Designing a minibinder against damage-inducible protein DinB from Bacillales

Target sequence: MEIFFRYNWMVREQWYAWCEEVSYDELIRQRTGGVGNILQTLFHIADVEWSWIRLLQGKEDFQEDFEEYKTLEKVRGLDSQFRTEVQKFVESWDDSMENRPLYDLQSDGTLAIDTWGEVMRHIIAHQIHHMGQLSVWSREIGKKPVSANVIGKGLMKPDLP

Starting binder sequence: MRELFRELRELAEEEFRRTGSPDFTEALREAFVAALKAFEEFFKNLGIKPSPEDRAEFRRFIQEMGEELAKEF

Modelled complex:
């Protein structure tokens, strides 16, 4: 599981670098699908990751307003700030947490009981889903997308002599 | 706010035991619904809305009670 978080962070940094070569107008241009633009999508990915990790830790969560973070530098800075807490939690992850119940009493009185392990995988899958949207938009701009390959990123080392 | 959550704990424990259901999830749901109603009534009587911190504290209460009551069941 930790390897997929490291994959997501690596790919996210590559998308930030990709964005440095794109005009601001293209980064904020309203597009079809997702949350509507490239920069807002990167903001959303970082915010959702942090919010779920806050929730699992029993910490207060407050919605960051994208209007206050409408530059690549601000989005990347916010993500870097969140990353310290997120990475610490991911590194503390233990197999005993996988099936720990997450109790969610909804406003209609329905009690949902999910697992902490599902939340962690949701965070991973959520970014991967949005990276597909970024790839589509990169092709519409005519700029090669960041590679989505897990293989070949050096995340795991072959057992070689 | 300690006083509120002390009262919510007592209420949830009472409702859980009163239900006596063989279905853990249903007994827990009824306890949590009672606690949520009391939480909301507290803020309503003060004429204010819970802060994000108050809501986080309620979520912590839910997690703690769920873990504790699972051991009792």
């Amino acid at each position: 599981m930790e390897i997929f978080f490291r994959y997501n962070w690596m790919v996210r940094e590559q998308w930030y670098a990709w964005c440095e070569e794109v005009s601001y107008d293209e980064l904020i241009r309203q597009r079809t699908g997702g949350v509507g633009n490239i920069l807002q999508t990167l903001f959303h990915i970082a915010d959702v990751e942090w919010s779920w990790i806050r929730l699992l830790q029993g910490k207060e969560d407050f919605q960051e307003d994208f209007e206050e973070y409408k530059t690549l530098e601000k989005v990347r800075g916010l993500d870097s700030q969140f990353r310290t807490e997120v990475q610490k939690f991911v590194e503390s992850w233990d197999d005993s947490m996988e099936n720990r119940p997450l109790y969610d009493l909804q406003s209609d009185g329905t009690l949902a009981i999910d697992t902490w392990g599902e939340v962690m995988r949701h965070i991973i899958a959520h970014q991967i889903h949005h990276m597909g949207q970024l790839s589509v938009w990169s092709r519409e701009i005519g700029k090669k997308p960041v590679s989505a390959n897990v293989i070949g990123k050096g995340l795991m080392k072959p057992d070689l002599p | 706010m300690r006083e509120l959550f002390r009262e919510l704990r007592e209420l949830a424990e009472e409702e859980f035991r009163r239900t006596g259901s063989p279905d853990f999830t249903e007994a827990l749901r009824e306890a949590f619904v009672a606690a949520l109603k009391a939480f909301e009534e507290f803020f309503k009587n003060l004429g204010i809305k819970p802060s994000p911190e108050d809501r986080a504290e309620f979520r912590r209460f839910i997690q703690e009670m769920g873990e504790e009551l699972a051991k009792e069941f």

All structures and binding changes described here were computed, and none was observed in an experiment.

Design 1. The first change was Arg29Leu, in the binder's second helix, where the arginine hydrogen-bonded to the backbone of target Gly109 and lay against Gly109 and Leu111. In silico, affinity declined relative to the running best, the starting binder. Leucine kept only the Leu111 contact, and binder Phe32 lost touch with target Leu105. The exposed backbone at Gly109 probably needed a hydrogen-bond donor, which leucine's side chain lacks.

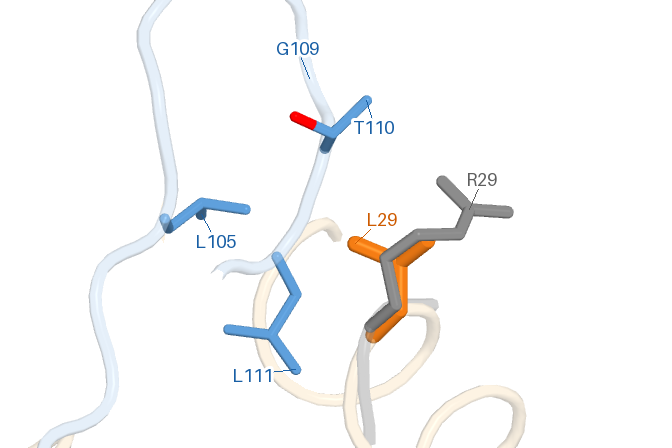
Arg29Leu beside target Leu105, Gly109, Thr110 and Leu111, with the old side chain gray, the new one orange and target residues blue. In every panel, a dashed line is a polar contact in that particular model; the discussion ignores those that don't recur across predictions.

Design 2. Pro52Thr replaced a proline in the third helix that only grazed target Glu60. The predicted hold on the target was about the same. Threonine hydrogen-bonded to Glu60, while a salt bridge from binder Glu67 to target Arg100 disappeared. The new bond may have been worth little in competition with water.

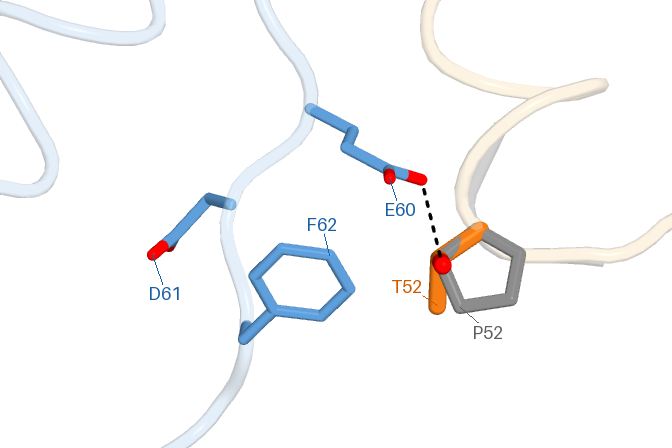
Pro52Thr with target Glu60, Asp61 and Phe62.

Design 3. Arg60Ser altered a third-helix arginine that rested on target Gly58, in a loop, and hydrogen-bonded to its backbone. The modelled grip loosened. Serine scarcely reached Gly58, and the binder's Glu67 salt bridge was also lost. Serine can donate a hydrogen bond, but it was probably too short to do so here.

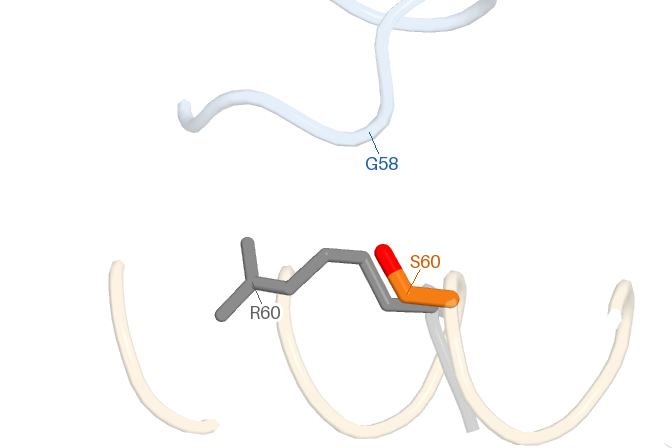
Arg60Ser with target Gly58.

Design 4. Gln63Glu changed a third-helix glutamine that packed against the target's strand residues Leu102 and Tyr103 and hydrogen-bonded to the Tyr103 backbone. The variant was expected to fall short of the running best in binding. Glutamate kept the backbone bond and the Leu102 contact but no longer packed on Tyr103, and binder Gly66 and Glu67 lost their polar contacts. A charge was probably harder to accommodate against this strand than a neutral amide.

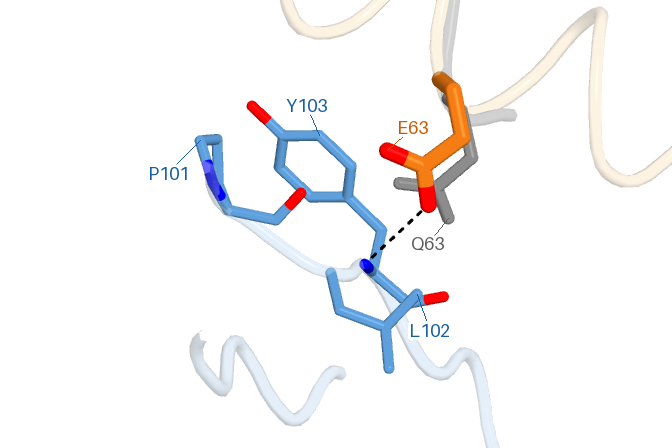
Gln63Glu with target Pro101, Leu102 and Tyr103.

Design 5. Gly66Asp added a side chain where the binder's third helix hydrogen-bonded through its own backbone to target Tyr103. Computed affinity fell far below that of the running best. No reliable binding arrangement emerged, so the new contacts were unknown. Glycine may have allowed a close approach that aspartate obstructed.

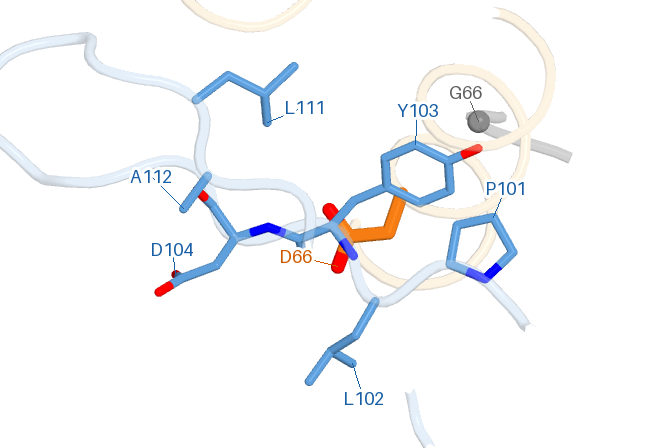
Gly66Asp laid onto the earlier design's pose, with target Pro101, Leu102, Tyr103, Asp104, Leu111 and Ala112.

Design 6. Arg60Glu reversed the charge of the binder residue that bonded to the backbone of target Gly58. The predicted hold weakened. Glutamate only brushed Gly58, the binder's Glu67 salt bridge went, and a new contact between binder Val33 and target Gly109 did not compensate. As with serine, the missing hydrogen bond was the likely cost, since a carboxylate cannot donate one to a backbone carbonyl.

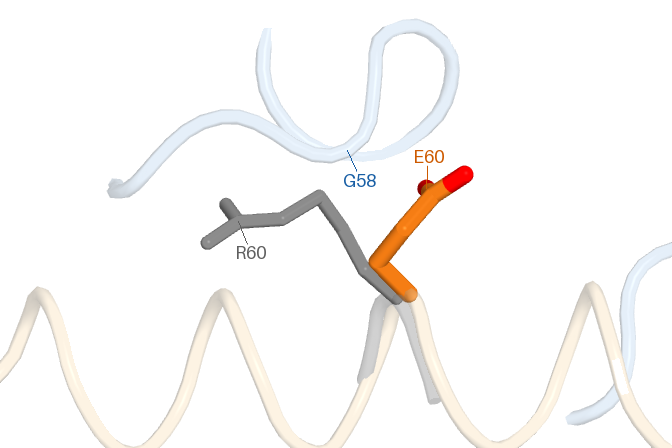
Arg60Glu with target Gly58.

Design 7. Gly66Tyr put an aromatic ring on the binder glycine whose backbone bonded to target Tyr103. The modelled grip loosened sharply. Once more, the binder could not be placed with confidence. Similar results from two such different side chains suggested a lack of room rather than a problem of charge alone.

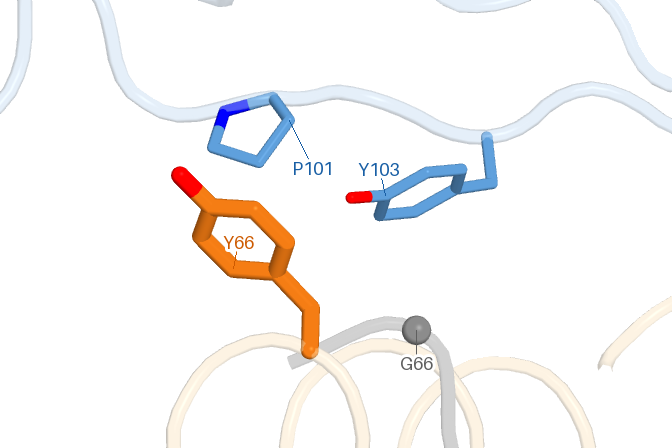
Gly66Tyr with target Pro101 and Tyr103.

Design 8. Arg60Asp placed a short acid where the binder's arginine had bonded to target Gly58. This variant was expected to bind far more weakly than the running best. Aspartate touched Gly58 without the hydrogen bond, and the other contacts shifted as they had with glutamate. The contacts did not explain the larger loss, though aspartate's poor fit in helices may have contributed.

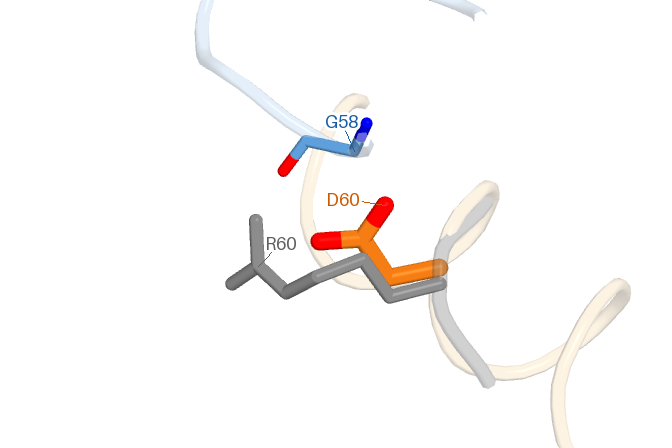
Arg60Asp with target Gly58.

Design 9. Arg59Asn shortened a third-helix side chain that made only glancing contact with target Lys59 and Asp61. In silico, affinity improved, and this variant became the running best. Asparagine lightly touched target Leu55 and Tyr103, and the binder's Glu67 salt bridge was lost, apparently without harm. Such faint contacts did not account for the gain. Removing a long, positive side chain from beside the target's lysine may have helped.

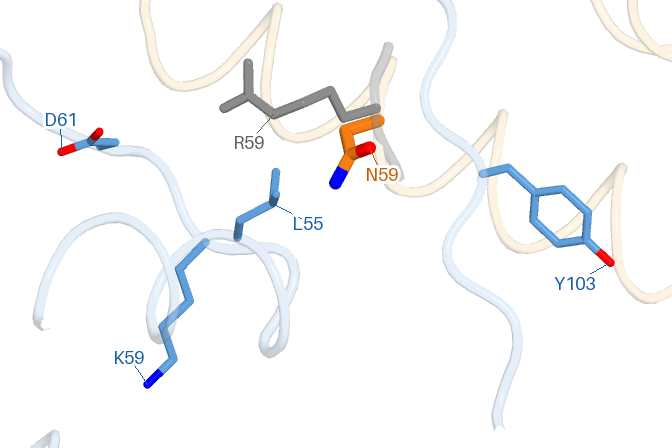
Arg59Asn with target Leu55, Lys59, Asp61 and Tyr103.

Design 10. With Asn59 carried forward, Ala56Glu replaced a third-helix alanine that sat against target Lys59 and Glu60. The predicted hold loosened. The binder shifted, and the glutamate packed on target Asp61 and hydrogen-bonded to its backbone, but lay close to the negative charges of both Glu60 and Asp61. Added bulk and repulsion from this acidic loop probably outweighed the new bond.

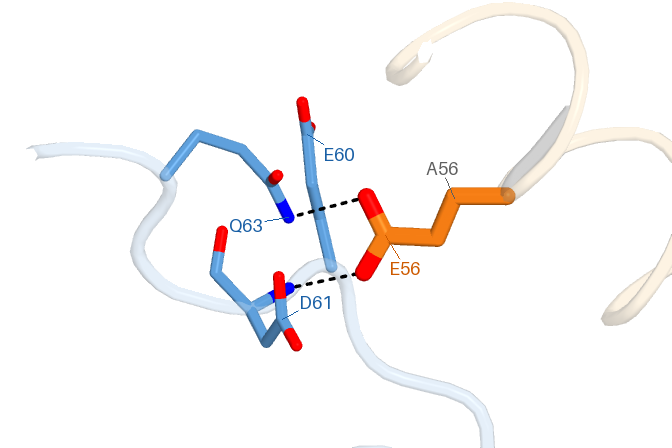
Ala56Glu with target Glu60, Asp61 and Gln63, the old binder laid onto the new pose.

Design 11. Asn59Phe exchanged the binder's new asparagine, in light contact with target Leu55 and Tyr103, for a hydrophobic ring. The modelled grip stayed about as it was, and asparagine was retained. Phenylalanine packed against target Leu55 and Leu102, while binder Val33 lost contact with target Leu105. That two unlike residues served equally well suggested that the earlier gain came from removing arginine.

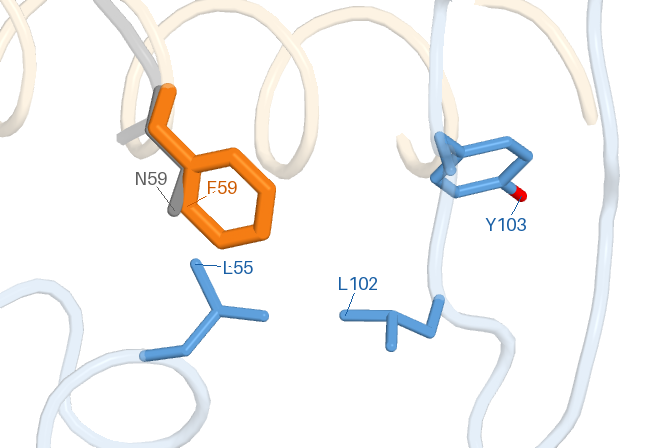
Asn59Phe with target Leu55, Leu102 and Tyr103.

Design 12. Ala56Tyr enlarged the binder alanine lying against target Lys59 and Glu60. The variant was expected to bind less well than the running best. Tyrosine kept both contacts, packed on target Gly58 and bonded to its backbone, but binder Arg60 stopped packing there. Even without a charge, a large residue seemed to disturb its neighbours' fit against the loop.

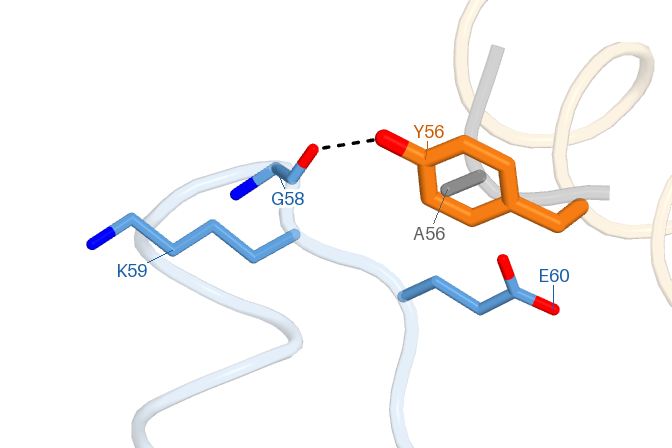
Ala56Tyr with target Gly58, Lys59 and Glu60.

Design 13. Pro52Tyr replaced the binder proline, which in the running best rested on target Glu60. Computed affinity was on par with the running best. Tyrosine packed on target Phe62 instead, while binder Val33 and Glu53 each lost a packing contact. Together with the threonine result, this suggested a tolerant position with little to gain.

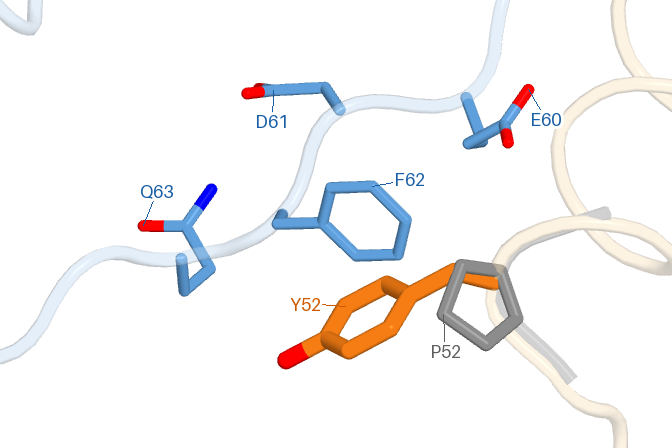
Pro52Tyr with target Glu60, Asp61, Phe62 and Gln63.

Design 14. Glu57Ala trimmed a third-helix glutamate that had no lasting contact with the target. The predicted hold was essentially unchanged. Alanine made no steady contact either, as would suit a position outside the interface. Binder Val33 again left target Leu105, at no evident cost.

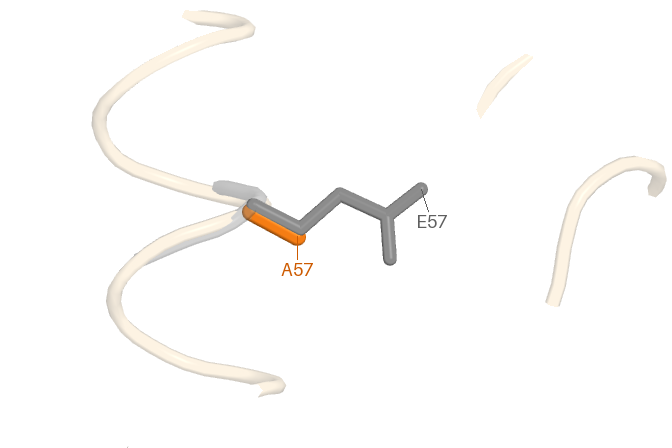
Glu57Ala, with no target residue near enough to be drawn.

Design 15. Ala56Val added two methyl groups to the binder residue facing target Lys59 and Glu60. The modelled grip was greatly weakened. No dependable pose was found, leaving the cause uncertain. All three larger residues had now fared worse than alanine, which pointed to a tight space. Valine branches next to the backbone, so it may have been least able to turn its bulk away.

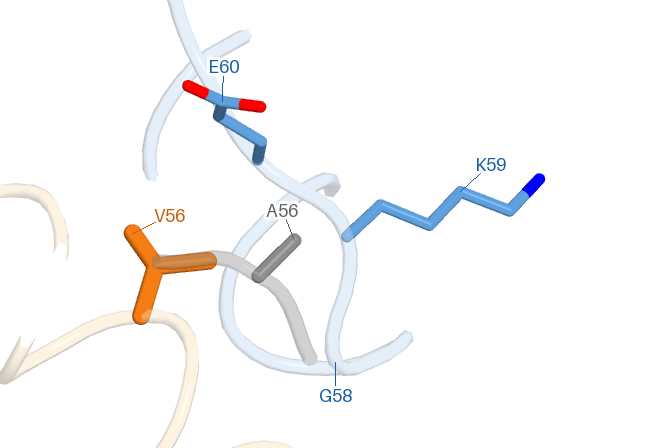
Ala56Val with target Gly58, Lys59 and Glu60.

Design 16. Glu53Gly removed a third-helix glutamate that packed against target Glu60 despite their like charges. The variant was expected to roughly equal the running best in binding. Glycine made only marginal contact with Glu60. Any relief from repulsion may have been offset by lost packing and a more flexible helix.

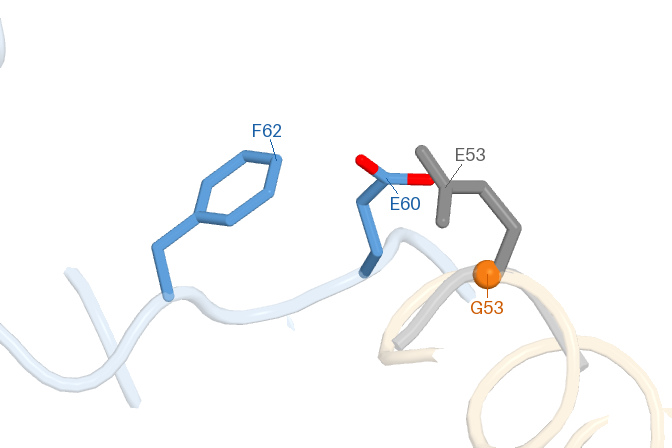
Glu53Gly with target Glu60 and Phe62.

Design 17. Gln63Ile replaced the binder glutamine that packed on target Tyr103 and bonded to its backbone. In silico, affinity declined steeply. Isoleucine only skimmed target Leu55, Leu102 and Tyr103. In the second helix, binder Arg29 lost target Gly109 and binder Phe32 lost target Leu105, although the Glu67 salt bridge to the target returned. Glutamate had kept the backbone bond and cost less, so that bond probably helped to seat the whole binder.

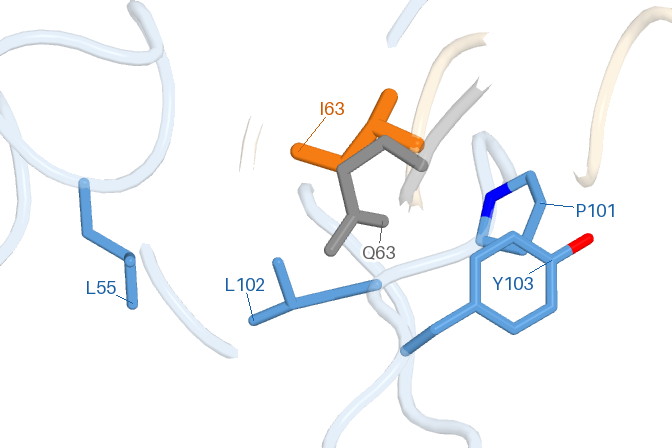
Gln63Ile with target Leu55, Pro101, Leu102 and Tyr103.

Design 18. Leu36Arg changed a second-helix leucine that packed against target Leu105. The predicted hold tightened, and the variant became the running best. Arginine kept that packing and added hydrogen bonds to the backbone of target Leu105 and Gln106. Its aliphatic stem probably stood in for leucine while its charged tip reached the exposed carbonyls.

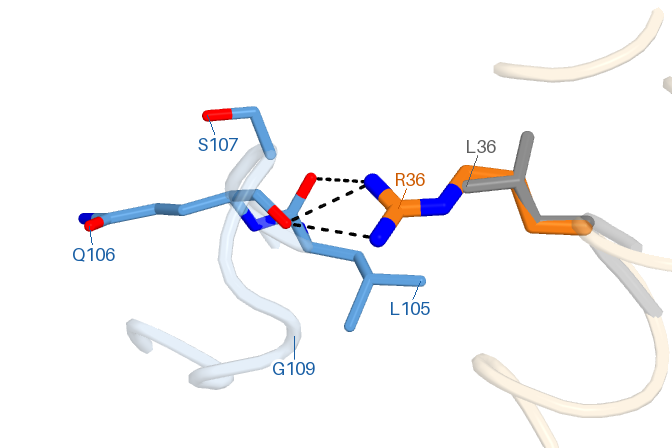
Leu36Arg with target Leu105, Gln106, Ser107 and Gly109.

The best design overall was Leu36Arg/Arg59Asn, which had a confidently modelled interface and was predicted to bind more strongly than the starting binder.

Final binder sequence: MRELFRELRELAEEEFRRTGSPDFTEALREAFVAARKAFEEFFKNLGIKPSPEDRAEFNRFIQEMGEELAKEF

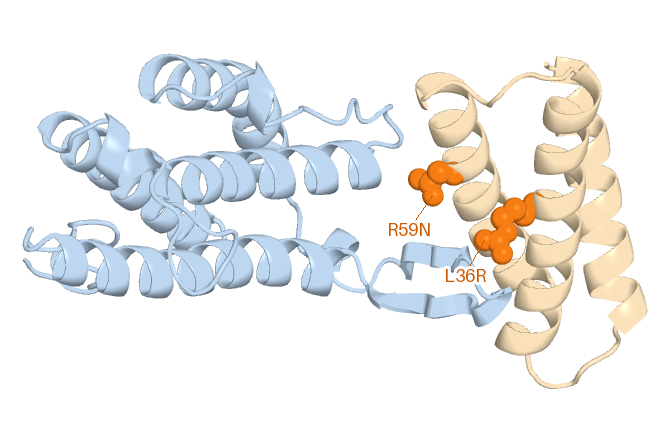
The final complex, with the target pale blue, the binder pale orange and the side chains that differ from the start as orange spheres.

The predictions favored a binder that covered the target's Tyr103, Leu105 and Leu111 while hydrogen-bonding to the backbone around them. Binder Leu28, Phe32, Val33 and Ile62 supplied the hydrophobic cover, and Thr25 met target Ile113, though none of these was varied. Long donors were favored at binder positions 29, 36 and 60, where arginines reached the backbone of target Gly109, Leu105 with Gln106, and Gly58, respectively. Position 63 did best with neutral glutamine, which both packed on and bonded to target Tyr103.

The predictions also favored keeping binder Gly66 and Ala56 small, and preferred asparagine or phenylalanine to arginine at position 59. Binder positions 52, 53 and 57 tolerated the changes tried, and the salt bridge from binder Glu67 to target Arg100 appeared dispensable. The changes to avoid were added bulk at 56 or 66, acids at 56, 60, 63 or 66, and any replacement that gave up a hydrogen bond to the target's backbone.